The surface this nanobody covered on its target, a MafI family immunity protein from an unclassified Rhizobium, was mostly helical, with aromatic and aliphatic side chains lying among a number of acidic ones.

Target sequence: MTEIERKISLLAQSFSGKVEQCQIDFAIEYIRYGESRLAFETLCEYICEANADMNLEDFKLILSISYSGFELDPLILIYLAKLVRDVPNSPSA

Starting nanobody: QVQLVETGGGLVQPGGSLRLSCTASGFTSSILAITWYRQAPGKQRELVAVIDIRYGTTNYTDSVRGRFTISRDNTKNMVYLQMNSLKPEDTAVYYCNVGDPNSWGQGTQVTVSS

The two are predicted to dock like this:
């Protein structure tokens, strides 16, 4: 398992209970067929569809995967950023 | 939700060929990939072939690599699976999917038998 595949699997784990498990499993299956970019993009789309809140660590993981070679559509990245609930400058964080 | 119709299945002898077609209605611009799956009696549905819509890359399960070719008609929401050198173990109901594990068509039966 490559480092980028490990990161995608960790991301999927973080959204267990926030995104339907059948969707997570469906996206992650693509990794076994050499489509890790598709797995990552599909998982991110499901996160957006669910409006699943995330912590800063999750977002940093998404950025790490994206900049490692699976660059997301900027509009998707902007949408995901709005789901972060513990931004460092937030009084509630 | 996209509705899917698979066609082109049938009965064929070992070594023969078939071309499956997938038509999607309820089109959306958010389709990332189109995938063919198959399910043999008593088995779980398995991925056979995938085409990434944005990058045009294709991938296959090992048992069909070199025999099956997935392709897309760029002018229509149609995807094809060309199946050559068919074997009895390819016998299954074949399904296409557009990235929604909750939305499946009825599939098309492929039977490879002497």
């Amino acid at each position: 398992m490559t480092e980028i595949e490990r990161k995608i699997s960790l991301l999927a784990q973080s959204f267990s209970g926030k995104v339907e498990q059948c969707q997570i499993d469906f996206a992650i299956e693509y990794i076994r067929y050499g489509e890790s970019r598709l797995a990552f993009e599909t998982l991110c789309e499901y996160i957006c569809e669910a409006n699943a809140d995330m912590n800063l660590e999750d977002f940093k993981l998404i950025l790490s995967i994206s900049y490692s070679g699976f660059e997301l559509d900027p509009l998707i990245l902007i949408y995901l950023a709005k789901l972060v609930r513990d931004v460092p400058n937030s009084p509630s964080a | 939700q996209v509705q899917l119709v698979e066609t082109g299945g049938g009965l064929v002898q070992p070594g023969g060929s078939l071309r499956l077609s997938c038509t999607a209605s309820g089109f959306t611009s958010s389709i990332l990939a189109i995938t063919w799956y198959r399910q043999a009696p008593g088995k779980q549905r398995e991925l056979v072939a995938v085409i990434d819509i944005r990058y045009g890359t294709t991938n296959y399960t090992d048992s069909v690599r070199g025999r099956f070719t997935i392709s897309r008609d760029n002018t229509k929401n149609m995807v094809y699976l060309q199946m050559n050198s068919l074997k009895p173990e390819d016998t299954a109901v074949y399904y296409c999917n557009v990235g929604d594990p909750n939305s499946w068509g009825q599939g098309t039966q492929v039977t490879v038998s002497s």

All structures and outcomes here came from computation, and none was measured in an experiment. Residues are numbered sequentially along each chain, without an antibody numbering scheme.

The first step, L32→Y in CDR1, gave a much lower predicted affinity. The leucine had rested against target E41, whereas the tyrosine variant could not be placed on the target with confidence. The ring may have been too bulky, and the swap was dropped.

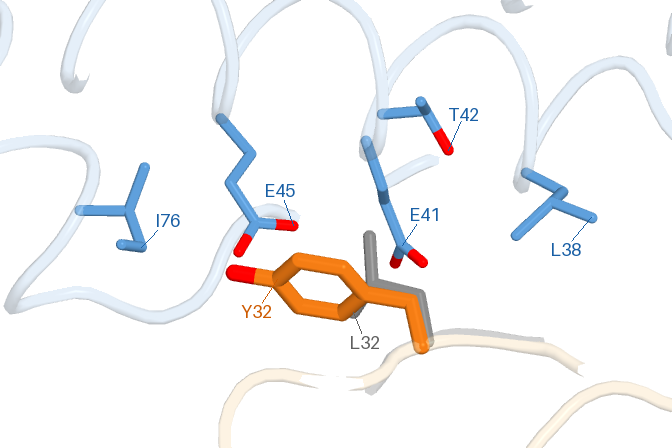
L32→Y laid onto the earlier pose, with the old side chain gray, the new one orange, and target L38, E41, T42, E45 and I76 blue. These views use one predicted model apiece and draw its polar contacts as dashes; the text follows the consensus of the predictions, so the two can differ.

Pairing V50→D with T57→N in CDR2 also lowered predicted affinity sharply. Binder V50 had grazed target Y30, E35 and L38, and T57 had just reached E35. No reliable pose emerged. An aspartate near E35 could have been repelled, but the two swaps were not tried separately.

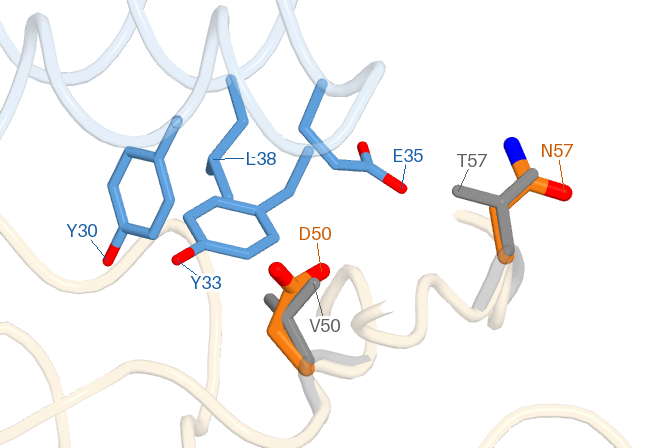
V50→D and T57→N laid onto the earlier pose, near target Y30, Y33, E35 and L38.

With L32→G, predicted affinity was far lower than at the start. Glycine removed the side chain that had met target E41, and the binding arrangement became uncertain. Since both a larger and a smaller residue had fared badly, leucine's size and shape probably mattered.

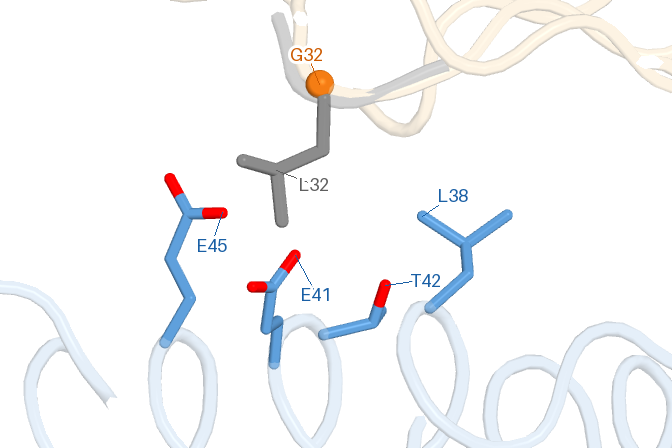
L32→G laid onto the earlier pose, with target L38, E41, T42 and E45.

Next came D52→H in CDR2 with N102→R in CDR3, and predicted affinity was higher. Binder D52 had sat close to the similarly charged target E35 and E41. Histidine instead hydrogen-bonded to E41 and lay against L38. At binder position 102, a hydrogen bond to target E20 gave way to a salt bridge with E49 and contact with C22.

Both swaps made the binder less negative, which plausibly suited this acidic surface, although binder R54 lost its salt bridge to E41. Neither could be credited alone, and both entered the working design.

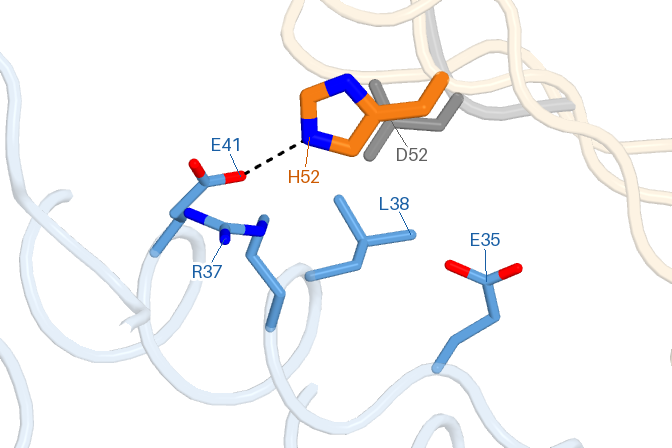
D52→H with target E35, R37, L38 and E41.

From there, H52→E with R102→D sent predicted affinity much lower. No dependable complex was modelled. Acids had replaced the partners of target E41 and E49, so charge repulsion was a likely cause.

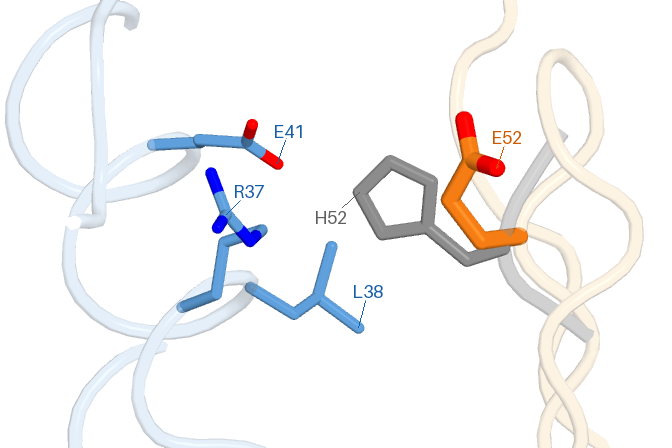
H52→E laid onto the earlier pose, beside target R37, L38 and E41.

The CDR1 pair L32→Y and A33→W likewise left predicted affinity far lower. In the working design, L32 nestled among target L38, E41, T42 and E45, but tyrosine met E45 and I76. Tryptophan kept alanine's contact with target L38 and added T42. Meanwhile binder Y55 lost its hold on target R37, and binder T61 left target Y33, suggesting that the large rings had shifted the nanobody.

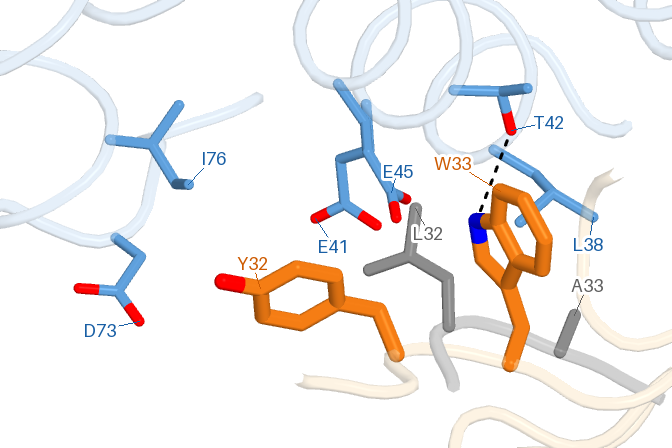
L32→Y and A33→W among target L38, E41, T42, E45 and I76.

L32→Y alone, now on the working design with H52 and R102, lowered predicted affinity. Tyrosine retained target E41 and E45 but gave up L38 and T42. A flat ring apparently fitted this spot less well than branched leucine.

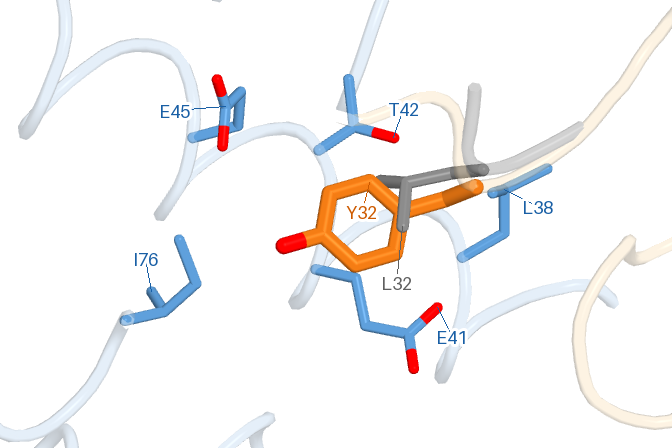
L32→Y with target L38, E41, T42, E45 and I76.

In CDR3, P101→Q made predicted affinity much lower. Proline had lain against target C22, Q23 and F26, and glutamine lost Q23. Contacts between binder L32 and target T42, and between binder R102 and C22, also disappeared. A flexible polar side chain was probably a poor cover for this largely nonpolar patch.

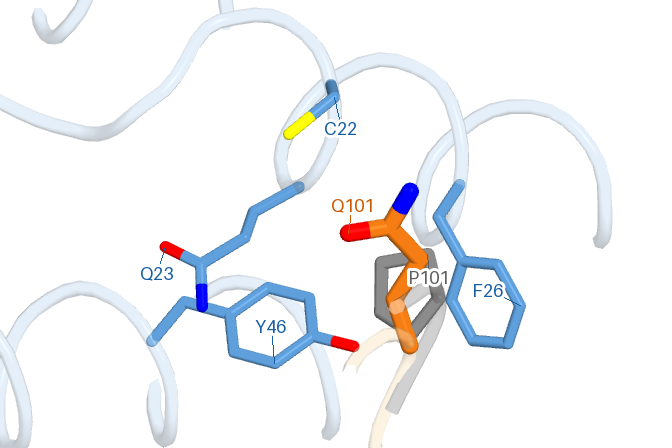
P101→Q beside target C22, Q23, F26 and Y46.

After A33→V in CDR1, predicted affinity was lower. Valine touched target L38 just as alanine had, while binder R54 gained contact with target D73 and binder T61 lost target Y33. These contacts did not clearly explain the decline, though space at position 33 may have been tight.

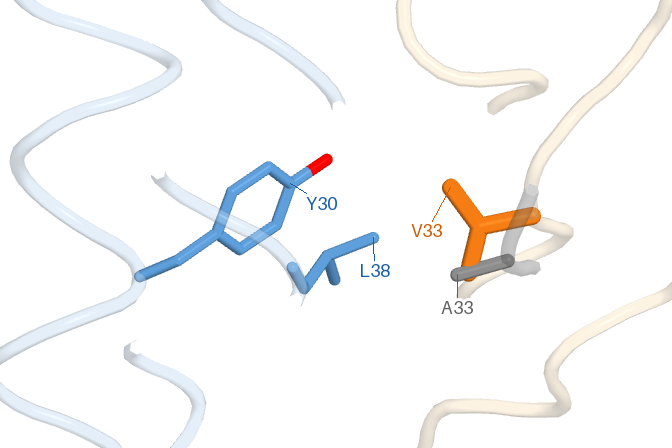
A33→V near target Y30 and L38.

The CDR3 swap G99→Y produced a far lower predicted affinity. The backbone hydrogen bond to target Y46 survived, and tyrosine even added packing and a hydrogen bond with target E49, so the contacts did not account for the result. Glycine allows backbone shapes that other residues resist, and the loop may have needed one.

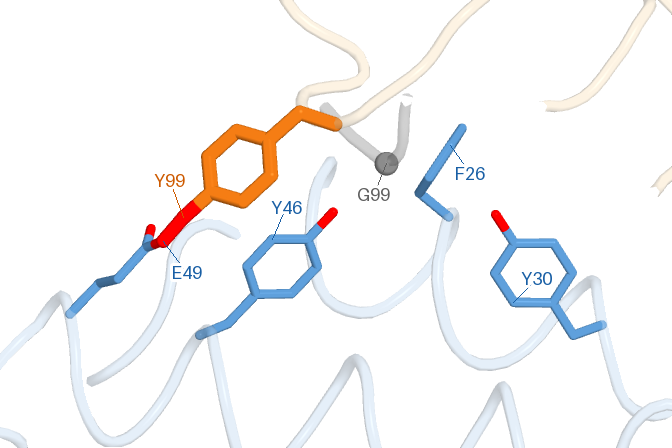
G99→Y with target F26, Y30, Y46 and E49.

P101→K drove predicted affinity much lower too. Lysine stayed against target F26 and formed a salt bridge with E29, but it left C22 and Q23, and binder L32 again lost target T42. The new charge pair seemingly could not make up for poorer packing.

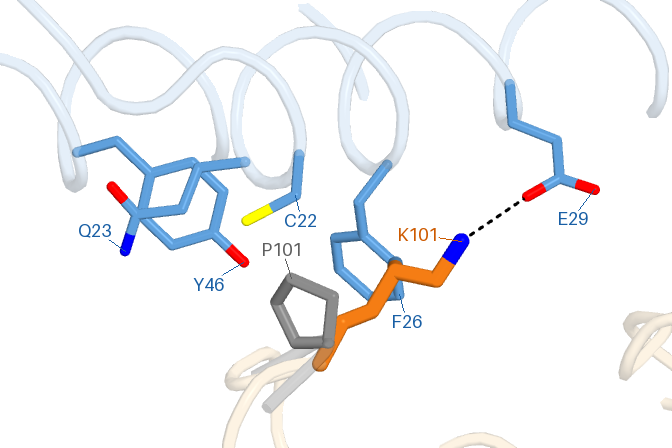
P101→K with target C22, Q23, F26 and E29.

When R54→E in CDR2 was combined with R102→N, predicted affinity came out far lower. Binder R54 had only brushed target E71 and D73, while R102 had paired with E49 and touched C22. The variant had no trustworthy pose. Removing two positive charges and adding a negative one probably worked against it on this surface. The working design still carried only D52→H and N102→R.

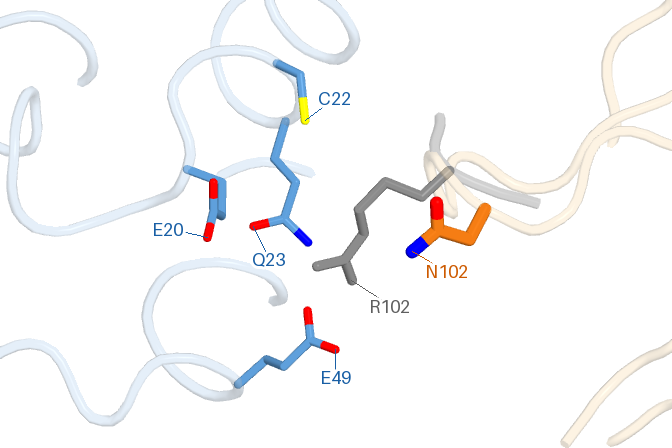
R102→N laid onto the earlier pose, near target E20, C22, Q23 and E49.

S30→R in CDR1 gave a higher predicted affinity. Serine had scarcely reached target E45, whereas arginine formed salt bridges with both E45 and D73 and lay against D73 and I76. Its length and charge seemed well matched to that acidic pair.

Elsewhere, binder H52 left target L38 and moved its hydrogen bond from E41 to E35. Target Y33 gained a backbone hydrogen bond with binder L47 and lost contact with binder T61. R30 joined the working design.

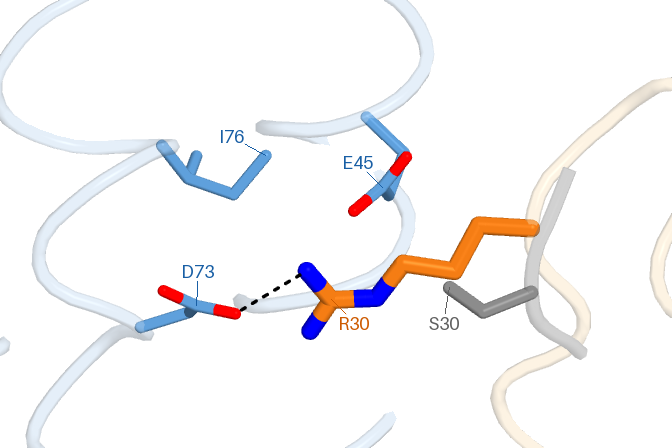
S30→R with target E45, D73 and I76.

The swap R30→K lowered predicted affinity. Lysine kept the salt bridge to target D73 but lost the one to E45, along with the packing on D73 and I76. A new salt bridge from binder R102 to target E20 did not compensate. Arginine's broad guanidinium group probably spanned the acids better than lysine's single amine, and R30 stayed.

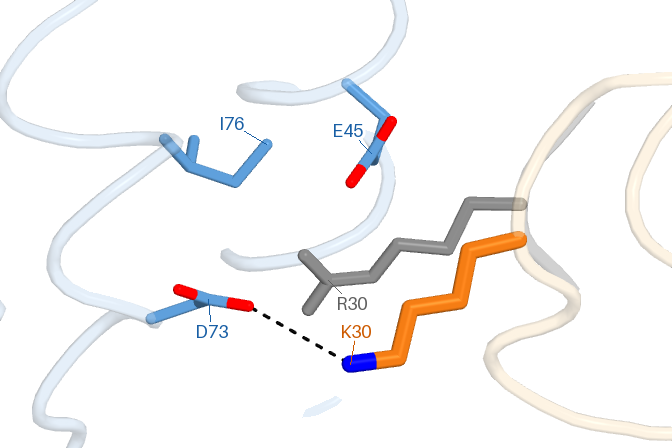
R30→K with target E45, D73 and I76.

Y55→D in CDR2 came together with P101→I, and predicted affinity moved higher. Binder Y55 had hydrogen-bonded to target R37, while aspartate found no lasting partner. Isoleucine covered target C22, Q23 and F26 as proline had, and binder R102 slipped off C22.

The contacts offered no clear reason for the gain. Isoleucine did preserve the nonpolar coverage that glutamine and lysine had not, but its effect could not be separated from that of D55. Both swaps were carried forward.

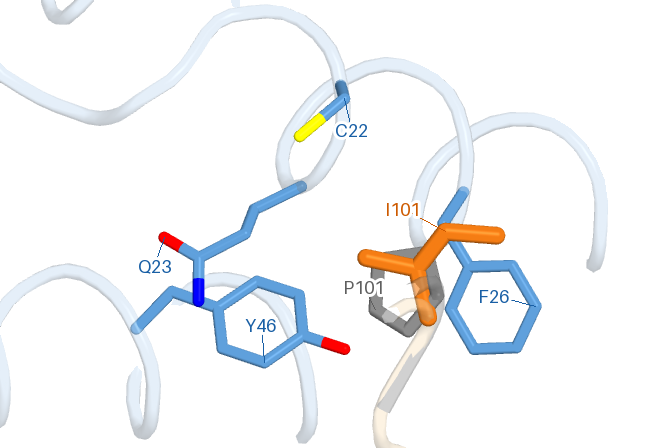
P101→I beside target C22, Q23, F26 and Y46.

With A33→L, predicted affinity fell much lower. Alanine had sat against target L38, and the leucine variant yielded no convincing pose. Along with the valine and tryptophan variants, this suggested room for little more than a methyl group.

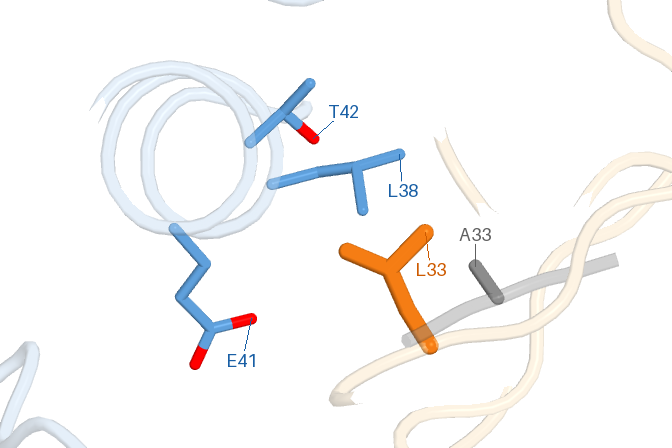
A33→L laid onto the earlier pose, with target L38, E41 and T42.

R102→G resulted in lower predicted affinity. By then the arginine only skimmed target Q23, and glycine made no persistent contact. Binder I101 gained a backbone hydrogen bond to target Y46, but binder R30 lost packing against target E45 and I76, and binder L32 against E45. The arginine may have helped indirectly, through overall charge or loop shape, and it was retained.

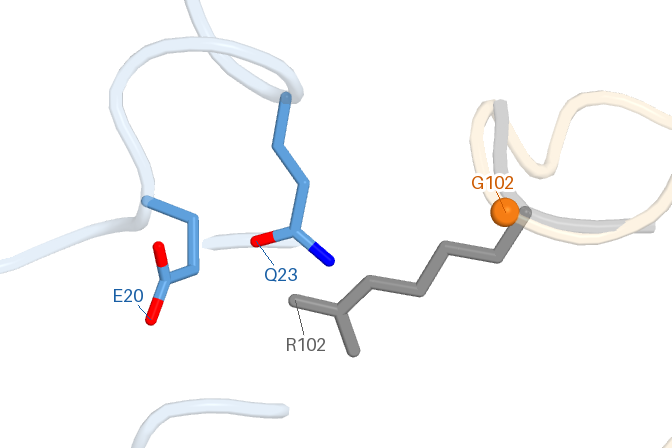
R102→G near target E20 and Q23.

The best design overall carried S30→R, D52→H, Y55→D, P101→I and N102→R. Its predicted affinity was much higher than that of the starting nanobody, and its interface was modelled with confidence.

Final sequence: QVQLVETGGGLVQPGGSLRLSCTASGFTSRILAITWYRQAPGKQRELVAVIHIRDGTTNYTDSVRGRFTISRDNTKNMVYLQMNSLKPEDTAVYYCNVGDIRSWGQGTQVTVSS

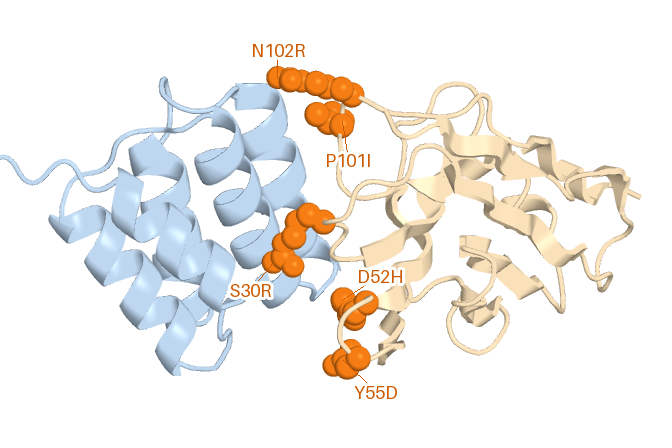
The whole final complex, with the target pale blue, the binder pale orange, and side chains that differ from the start as orange spheres.

The predictions favored a binder that met this target's acids with positive or neutral polar groups. Arginine did better than serine or lysine at binder position 30, where it bridged target E45 and D73. Binder H52 and N59 hydrogen-bonded to target E35, and arginine was preferred to glycine at 102 despite little direct contact.

They also favored closely fitted packing: leucine at binder position 32 against target L38, E41 and E45, alanine at 33 against L38, and glycine at 99 with its backbone bonded to target Y46. Position 101 did best with a nonpolar residue, isoleucine or proline, over target C22, Q23 and F26. The framework, which was never varied, supplied further contacts, with binder Y37 and W104 on target F26 and binder L47 on target Y30 and Y33.

The changes to avoid, by these predictions, were extra bulk at binder positions 32, 33 or 99, loss of the side chain at 32, and long polar residues at 101. Variants with an acid introduced at 50, 52, 54 or 102 also fared badly, although always in paired swaps. The one added acid that was kept, D55, made no steady contact with the target.